Edits to a nanobody against the PH domain of FYVE, RhoGEF and PH domain-containing protein 4

The target is the PH domain of rat FYVE, RhoGEF and PH domain-containing protein 4.

Target sequence: ELIKEGQILKLAARNTSAQERYLFLFNNMLLYCVPRFSLVGSKFTVRTRVGIDGMKIVETHNEEYPHTFQVSGKERTLELQASSEQDKEEWIKALQESID

Starting nanobody, numbered sequentially along the chain: EVKLVESGGGLVQPGGSLRLSCAASGGFFSFYAMGWYRQTPGKQRDLVADITSDGSTKYGDSVKGRFTISRDNTKNTVYLQMNSLKPEDTAVYYCARRYDGRYRPSPESPDYWGQGTQVTVSS

Predicted complex (target, then binder):
Amino acid sequence: ELIKEGQILKLAARNTSAQERYLFLFNNMLLYCVPRFSLVGSKFTVRTRVGIDGMKIVETHNEEYPHTFQVSGKERTLELQASSEQDKEEWIKALQESID
Amino acid sequence: EVKLVESGGGLVQPGGSLRLSCAASGGFFSFYAMGWYRQTPGKQRDLVADITSDGSTKYGDSVKGRFTISRDNTKNTVYLQMNSLKPEDTAVYYCARRYDGRYRPSPESPDYWGQGTQVTVSS
Repeated sequence: ELIKEGQILKLAARNTSAQERYLFLFNNMLLYCVPRFSLVGSKFTVRTRVGIDGMKIVETHNEEYPHTFQVSGKERTLELQASSEQDKEEWIKALQESID
Repeated sequence: EVKLVESGGGLVQPGGSLRLSCAASGGFFSFYAMGWYRQTPGKQRDLVADITSDGSTKYGDSVKGRFTISRDNTKNTVYLQMNSLKPEDTAVYYCARRYDGRYRPSPESPDYWGQGTQVTVSS
């Protein structure tokens, strides 16, 4: 069941440009995707799947970049940036509710 | 691909008003700053107004108090309300997108431009 989807930025450790990403939150996993634009429309390439089981969410505060939070799974941690503080809070709430 | 399409230009008498619109496509609008620039023949494009992703604004000195930039992130659109127009406001007006420093270090110049809309202020 799809719970939430939307545009998000990925913070890059060495890159000065934001990386555009798209999230799909289902009741059992989060899909972390790269948006692709083509002649036939928008498509998404799944970059990472993070299962809800064992997922951890951390609210973060970055001096340089606002609205950040982290999603950790078994293999990796994604550092993400929402479009507003409200957007960040909505993502964190949706993710925490799915974990619970 | 990002595309910016301006509209709302035209001929207006001194003292009149126009409202310019710029529709953006390509997604991620809420993460970017937007601006309006203008250019007369033989000159460089000048900043008219700039609005960050969170709504903070800046204006060129010659338009302060007369022009208002605004944005509607639900419609992916940025606006320029131009009041008390003068003949020196005659120019091609361009919508532009730039990185917002709130998300990444922002170069001073925009990365995408619209095709422009003519504004002519004449009796």

All structures and changes in binding are computed, not measured.

The first mutant, with binder phenylalanine 28 to arginine and arginine 104 to glycine, is compared with the starting design as the reference. Its predicted binding is worse. CDR1 trades an aromatic ring for a positive charge, while CDR3 loses a charge and gains flexibility. Neither design has a reliable pose, so contacts cannot explain the result.

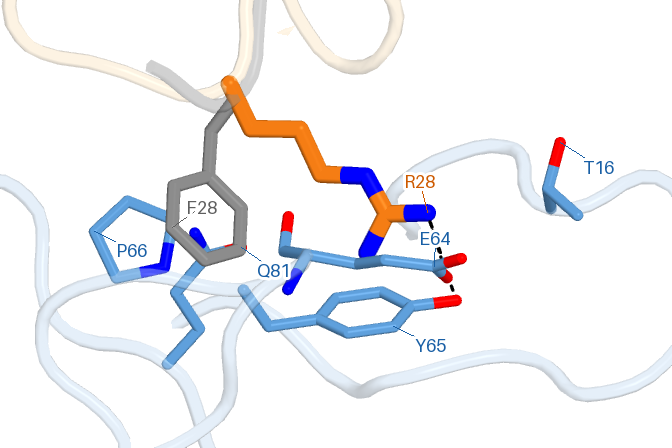
Phenylalanine 28 to arginine near target Thr16, Glu64, Tyr65 and Gln81, with the superimposed old side chain gray, the new one orange and target residues blue. These views use one predicted model apiece and draw its polar contacts as dashes; the text follows the consensus of the predictions, so the two can differ.

Phenylalanine 28 to arginine alone merits attention because it is predicted to impair binding. The edit is thus unfavorable even with binder Arg104 intact, although the placement remains too uncertain to say why.

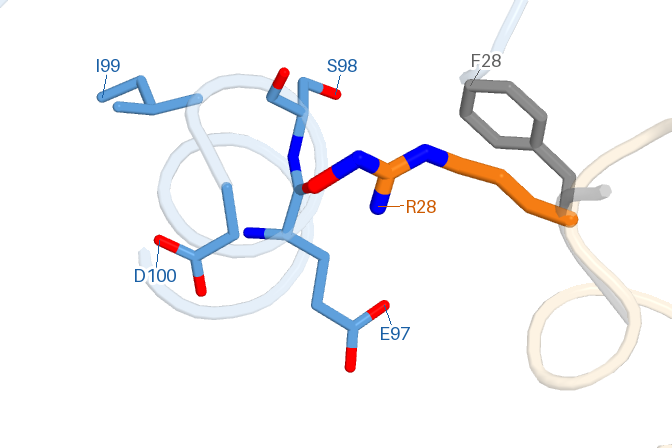
Phenylalanine 28 to arginine, superimposed near target Glu97, Ser98, Ile99 and Asp100.

With phenylalanine 28 to lysine and phenylalanine 31 to tyrosine, the nanobody is expected to associate less readily than the reference. Both edits make CDR1 more polar, but their effects cannot be separated, and there is no dependable pose to interpret.

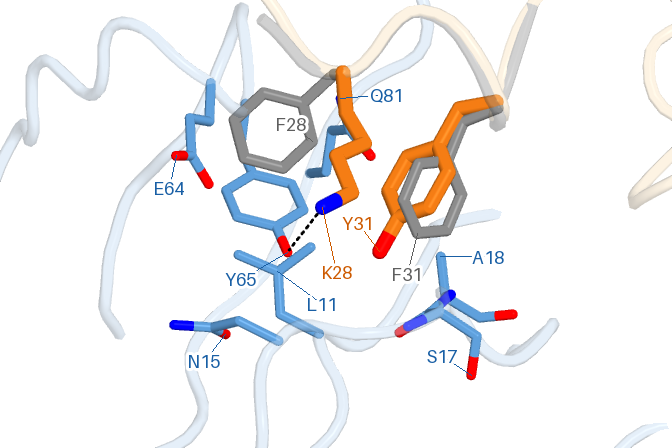
Phenylalanine 28 to lysine and phenylalanine 31 to tyrosine, superimposed near target Leu11, Ala18, Glu64 and Tyr65.

The phenylalanine 28 to leucine mutant is assessed next, and its computed binding is worse. Leucine is hydrophobic but smaller and not aromatic, which suggests, without a settled pose to confirm it, that hydrophobicity alone is insufficient here.

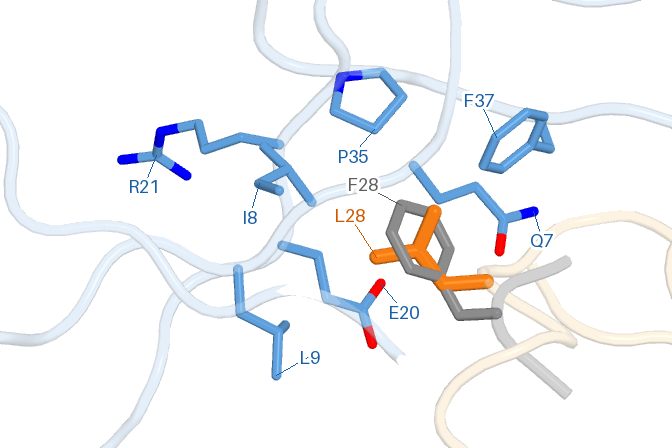
Phenylalanine 28 to leucine near target Gln7, Leu9, Glu20 and Pro35.

Glycine 26 to isoleucine is of interest because it leaves predicted binding about the same. A branched side chain at this CDR1 position does not resolve where the nanobody sits, and the starting design remains the reference.

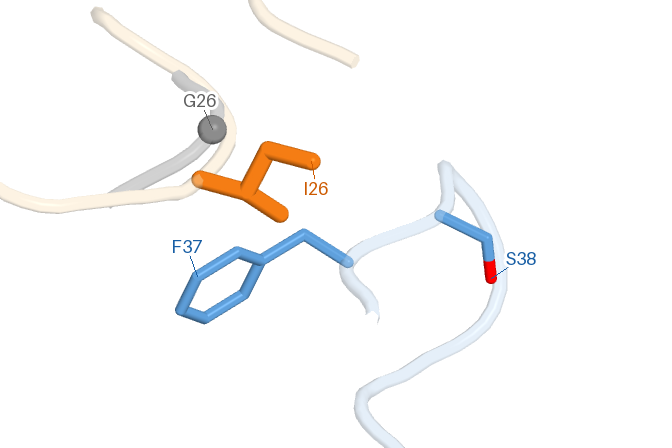
Glycine 26 to isoleucine near target Phe37 and Ser38.

The mutant combining tyrosine 99 to threonine and tyrosine 103 to arginine is predicted to associate far more readily than the reference. A credible pose emerges with these CDR3 edits: binder Thr99 grazes target Ser17 and Ala18, and binder Arg103 just reaches target Glu64. The smaller threonine may fit more easily beside one target loop, while arginine may complement the acidic loop containing Glu63 and Glu64. Neither edit can be given sole credit, and both enter the new reference.

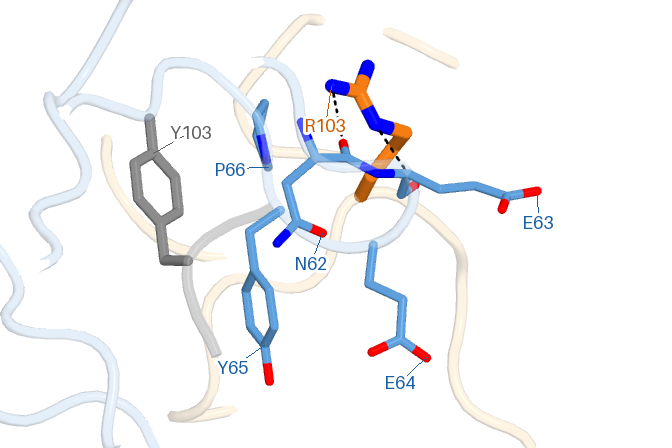
Tyrosine 103 to arginine, superimposed near target Asn62, Glu63, Glu64, Tyr65 and Pro66.

The serine 30 to asparagine mutant is set against this reference, and its modelled binding is roughly equivalent. Either polar side chain makes only marginal contact with target Ser83, suggesting that this CDR1 position is peripheral. Serine stays.

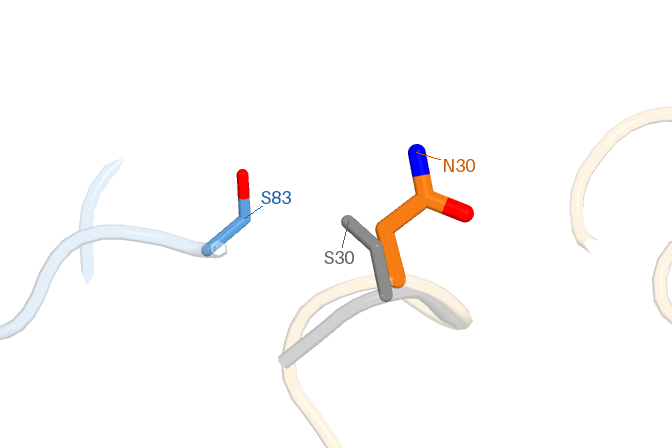
Serine 30 to asparagine near target Ser83.

Arginine 103 to leucine is informative because it is predicted to impair binding severely. Arginine has only a light contact with target Glu64, yet with leucine the nanobody can no longer be placed reliably. The position seems to need a charged or hydrogen-bonding side chain beside the acidic loop, and Arg103 is retained.

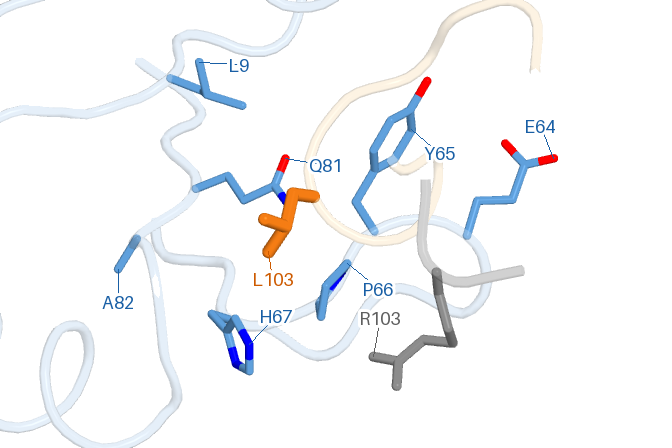
Arginine 103 to leucine, superimposed near target Glu64, Tyr65, Pro66 and His67.

With tyrosine 32 to asparagine, the nanobody is expected to associate far less readily. In the reference, this CDR1 tyrosine rests against target Leu9 and hydrogen-bonds to target Glu20, both on strands, whereas the mutant lacks a trustworthy pose. Asparagine can form hydrogen bonds, but it is probably too short to serve both partners and has no ring to cover the leucine.

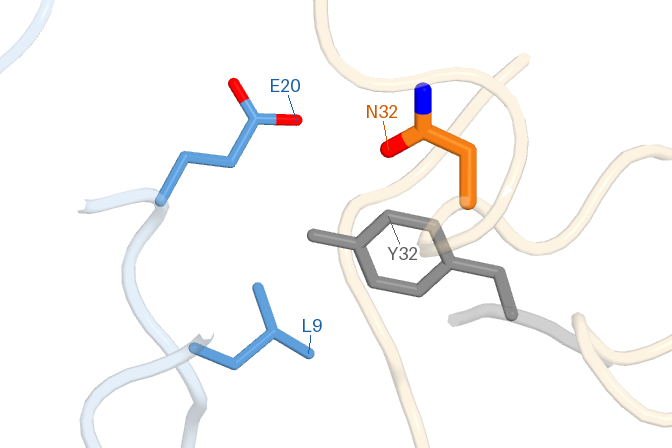
Tyrosine 32 to asparagine near target Leu9 and Glu20.

The proline 110 to glutamate mutant is evaluated against the reference, and its predicted binding is better. Neither residue at this CDR3 position keeps contact with the target, but the interface shifts elsewhere. Binder Tyr32 and Asp100 now pack against target Ala18, and binder Thr99 forms a backbone-to-backbone hydrogen bond with the same alanine. A salt bridge between binder Arg97 and target Glu20 is lost. Removing proline's backbone constraint may let CDR3 settle against the target, and Glu110 is carried forward.

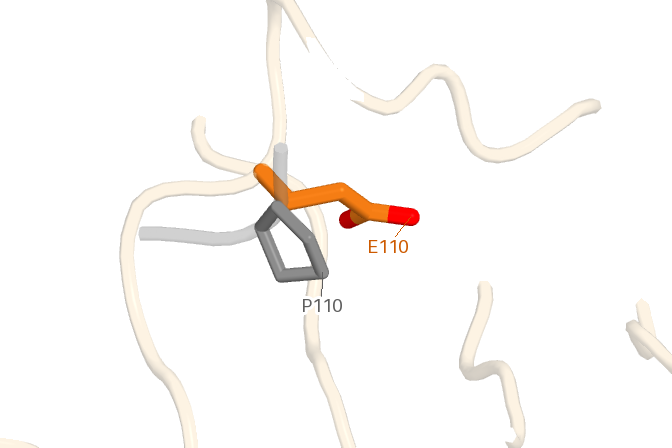
Proline 110 to glutamate, with no target residue close enough to draw.

Phenylalanine 28 to leucine deserves a look in this new background because it is predicted to weaken binding. Phenylalanine lies against target Gln7, Leu9, Glu20 and Pro35. Leucine keeps the packing with Gln7 and Glu20 and adds a backbone hydrogen bond to Glu20, but loses the nonpolar Leu9 and Pro35. The broad ring apparently spans a patch that leucine only partly covers.

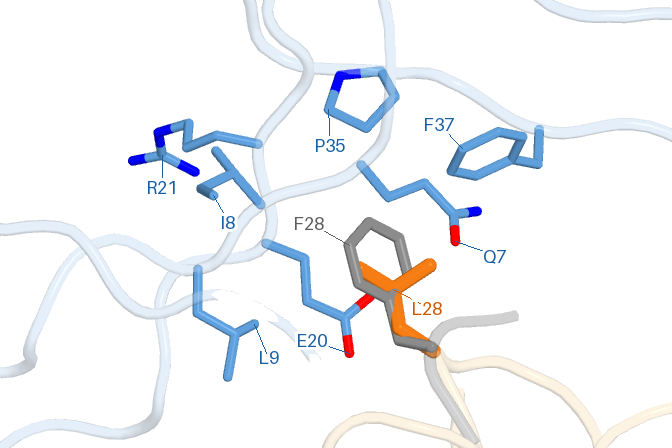
Phenylalanine 28 to leucine near target Gln7, Leu9, Glu20, Arg21 and Pro35.

The phenylalanine 28 to aspartate mutant is modelled as associating far less readily than the reference. The ring's packing across the target strands gives way to an uncertain pose. A short, negatively charged side chain is probably costly to bury against target Leu9 and Pro35, and may be repelled by target Glu20.

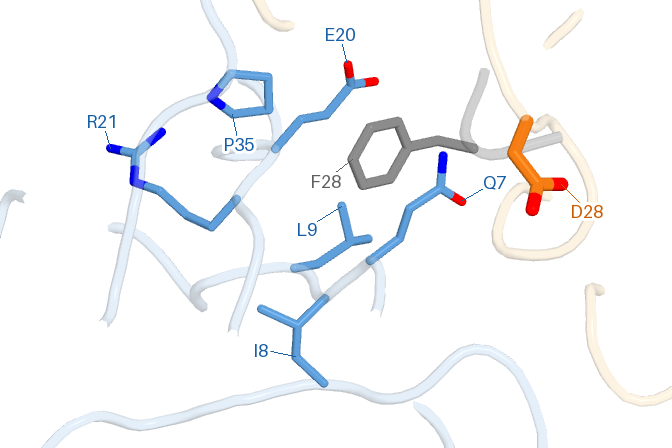
Phenylalanine 28 to aspartate, superimposed near target Gln7, Leu9, Glu20 and Pro35.

The phenylalanine 28 to histidine mutant faces the same reference, and its computed binding is far worse. No reliable pose remains, even though histidine preserves a flat ring. That ring is smaller and more polar, so the substitutions at this position together suggest a need for both size and hydrophobicity. Phe28 is kept.

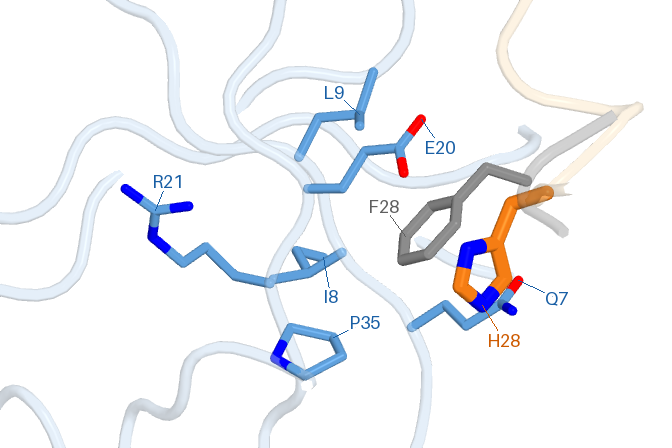
Phenylalanine 28 to histidine, superimposed near target Gln7, Leu9, Glu20 and Pro35.

Pairing phenylalanine 31 to asparagine with arginine 102 to leucine is notable because it is predicted to impair binding greatly. In the reference, binder Phe31 sits against target Gln7, Ile8, Leu9, Ala82 and Ser83, bridging a strand and a loop, while binder Arg102 lies against target Tyr65. The mutant cannot be positioned with confidence. Lost aromatic packing and the loss of an arginine beside the acidic loop are both plausible causes, and this mutant does not distinguish them.

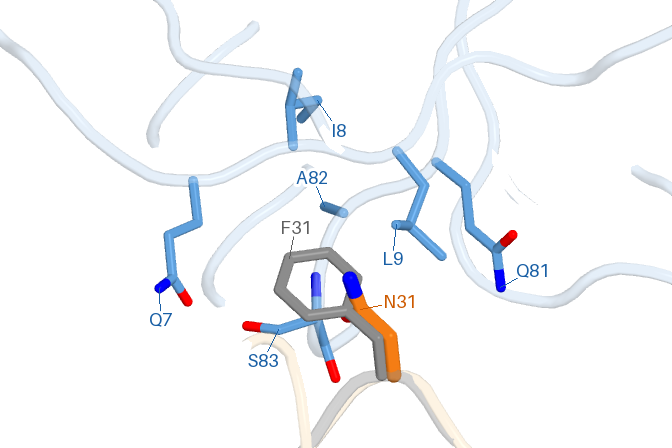
Phenylalanine 31 to asparagine, superimposed near target Gln7, Ile8, Leu9, Ala82 and Ser83.

With glycine 101 to tryptophan, the nanobody is expected to associate less readily than the reference. The glycine's backbone hydrogen bond to target Gln81 is replaced by packing against target Tyr65 and Pro66. Meanwhile, binder Tyr32, Thr99 and Asp100 all lose their contacts with target Ala18. The bulky indole probably displaces CDR3, at a cost that its own packing does not repay, and glycine stays.

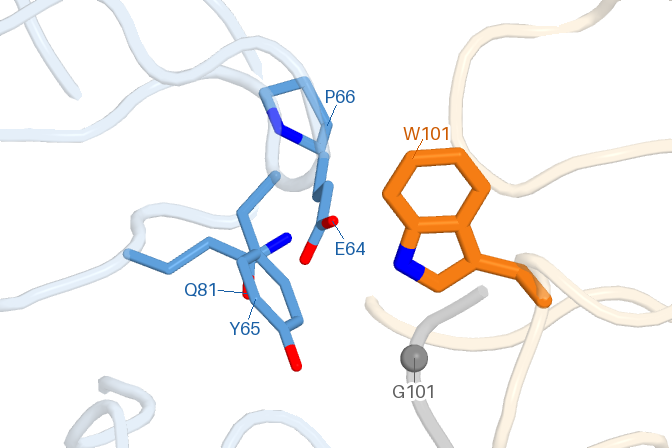
Glycine 101 to tryptophan, superimposed near target Glu64, Tyr65, Pro66 and Gln81.

The aspartate 111 to asparagine mutant is compared with the reference, and its predicted binding is better. Neither residue touches the target consistently, so direct contacts do not explain the gain. Removing a negative charge from CDR3 could ease the approach to an acidic surface, but the favorable Glu110 edit adds one next door, so a local effect on loop shape is at least as plausible. Asn111 is adopted.

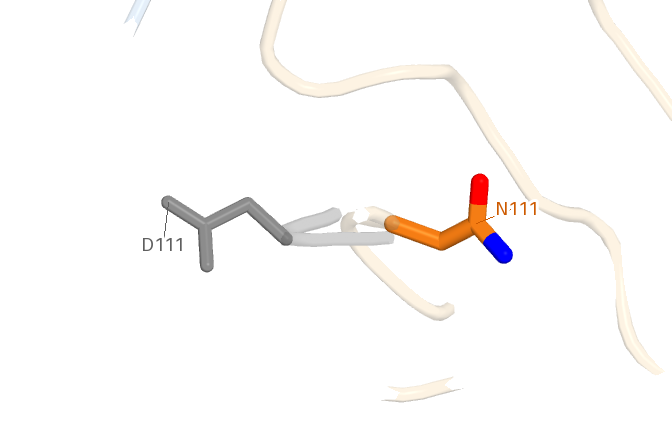
Aspartate 111 to asparagine, with no target residue close enough to draw.

The best design overall carries tyrosine 99 to threonine, tyrosine 103 to arginine, proline 110 to glutamate and aspartate 111 to asparagine, all in CDR3. Its predicted binding is far better than that of the starting design, and its interface is modelled with moderate confidence.

Final sequence: EVKLVESGGGLVQPGGSLRLSCAASGGFFSFYAMGWYRQTPGKQRDLVADITSDGSTKYGDSVKGRFTISRDNTKNTVYLQMNSLKPEDTAVYYCARRTDGRRRPSPESENYWGQGTQVTVSS

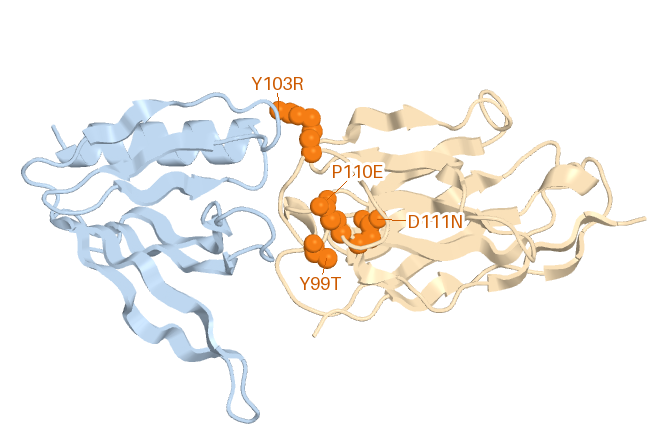
The whole final complex, with the target pale blue, the binder pale orange and side chains that differ from the start as orange spheres.

Against this target, the predictions favor aromatic CDR1 side chains gathered around target Leu9. In the final model, binder Phe28 covers target Gln7, Leu9, Glu20, Arg21 and Pro35, and every replacement tried fares worse. Binder Tyr32 supplies a ring for target Leu9 and Ala18 and a hydrogen bond for Glu20. Binder Phe31 links the same strand surface to target Ala82 and Ser83, although it is never edited alone. From CDR2, binder Asp54 rests against target His67, a contact whose importance is untested.

In CDR3, the predictions favor compact residues followed by arginines. Binder Thr99 pairs its backbone with target Ala18, binder Asp100 packs against that alanine, and binder Gly101 makes a backbone hydrogen bond to target Gln81. Binder Arg102 lies against target Glu64 and Tyr65 and forms a salt bridge with Glu64, while binder Arg103 hydrogen-bonds to the backbones of target Asn62 and Glu64 and leans on Pro66. Away from the contact surface, glutamate is preferred to proline at binder position 110, and asparagine to aspartate at 111. The predictions disfavor smaller or charged residues at binder position 28, a short polar residue at 32, a bulky one at 101, and a hydrophobic replacement for the arginine at 103.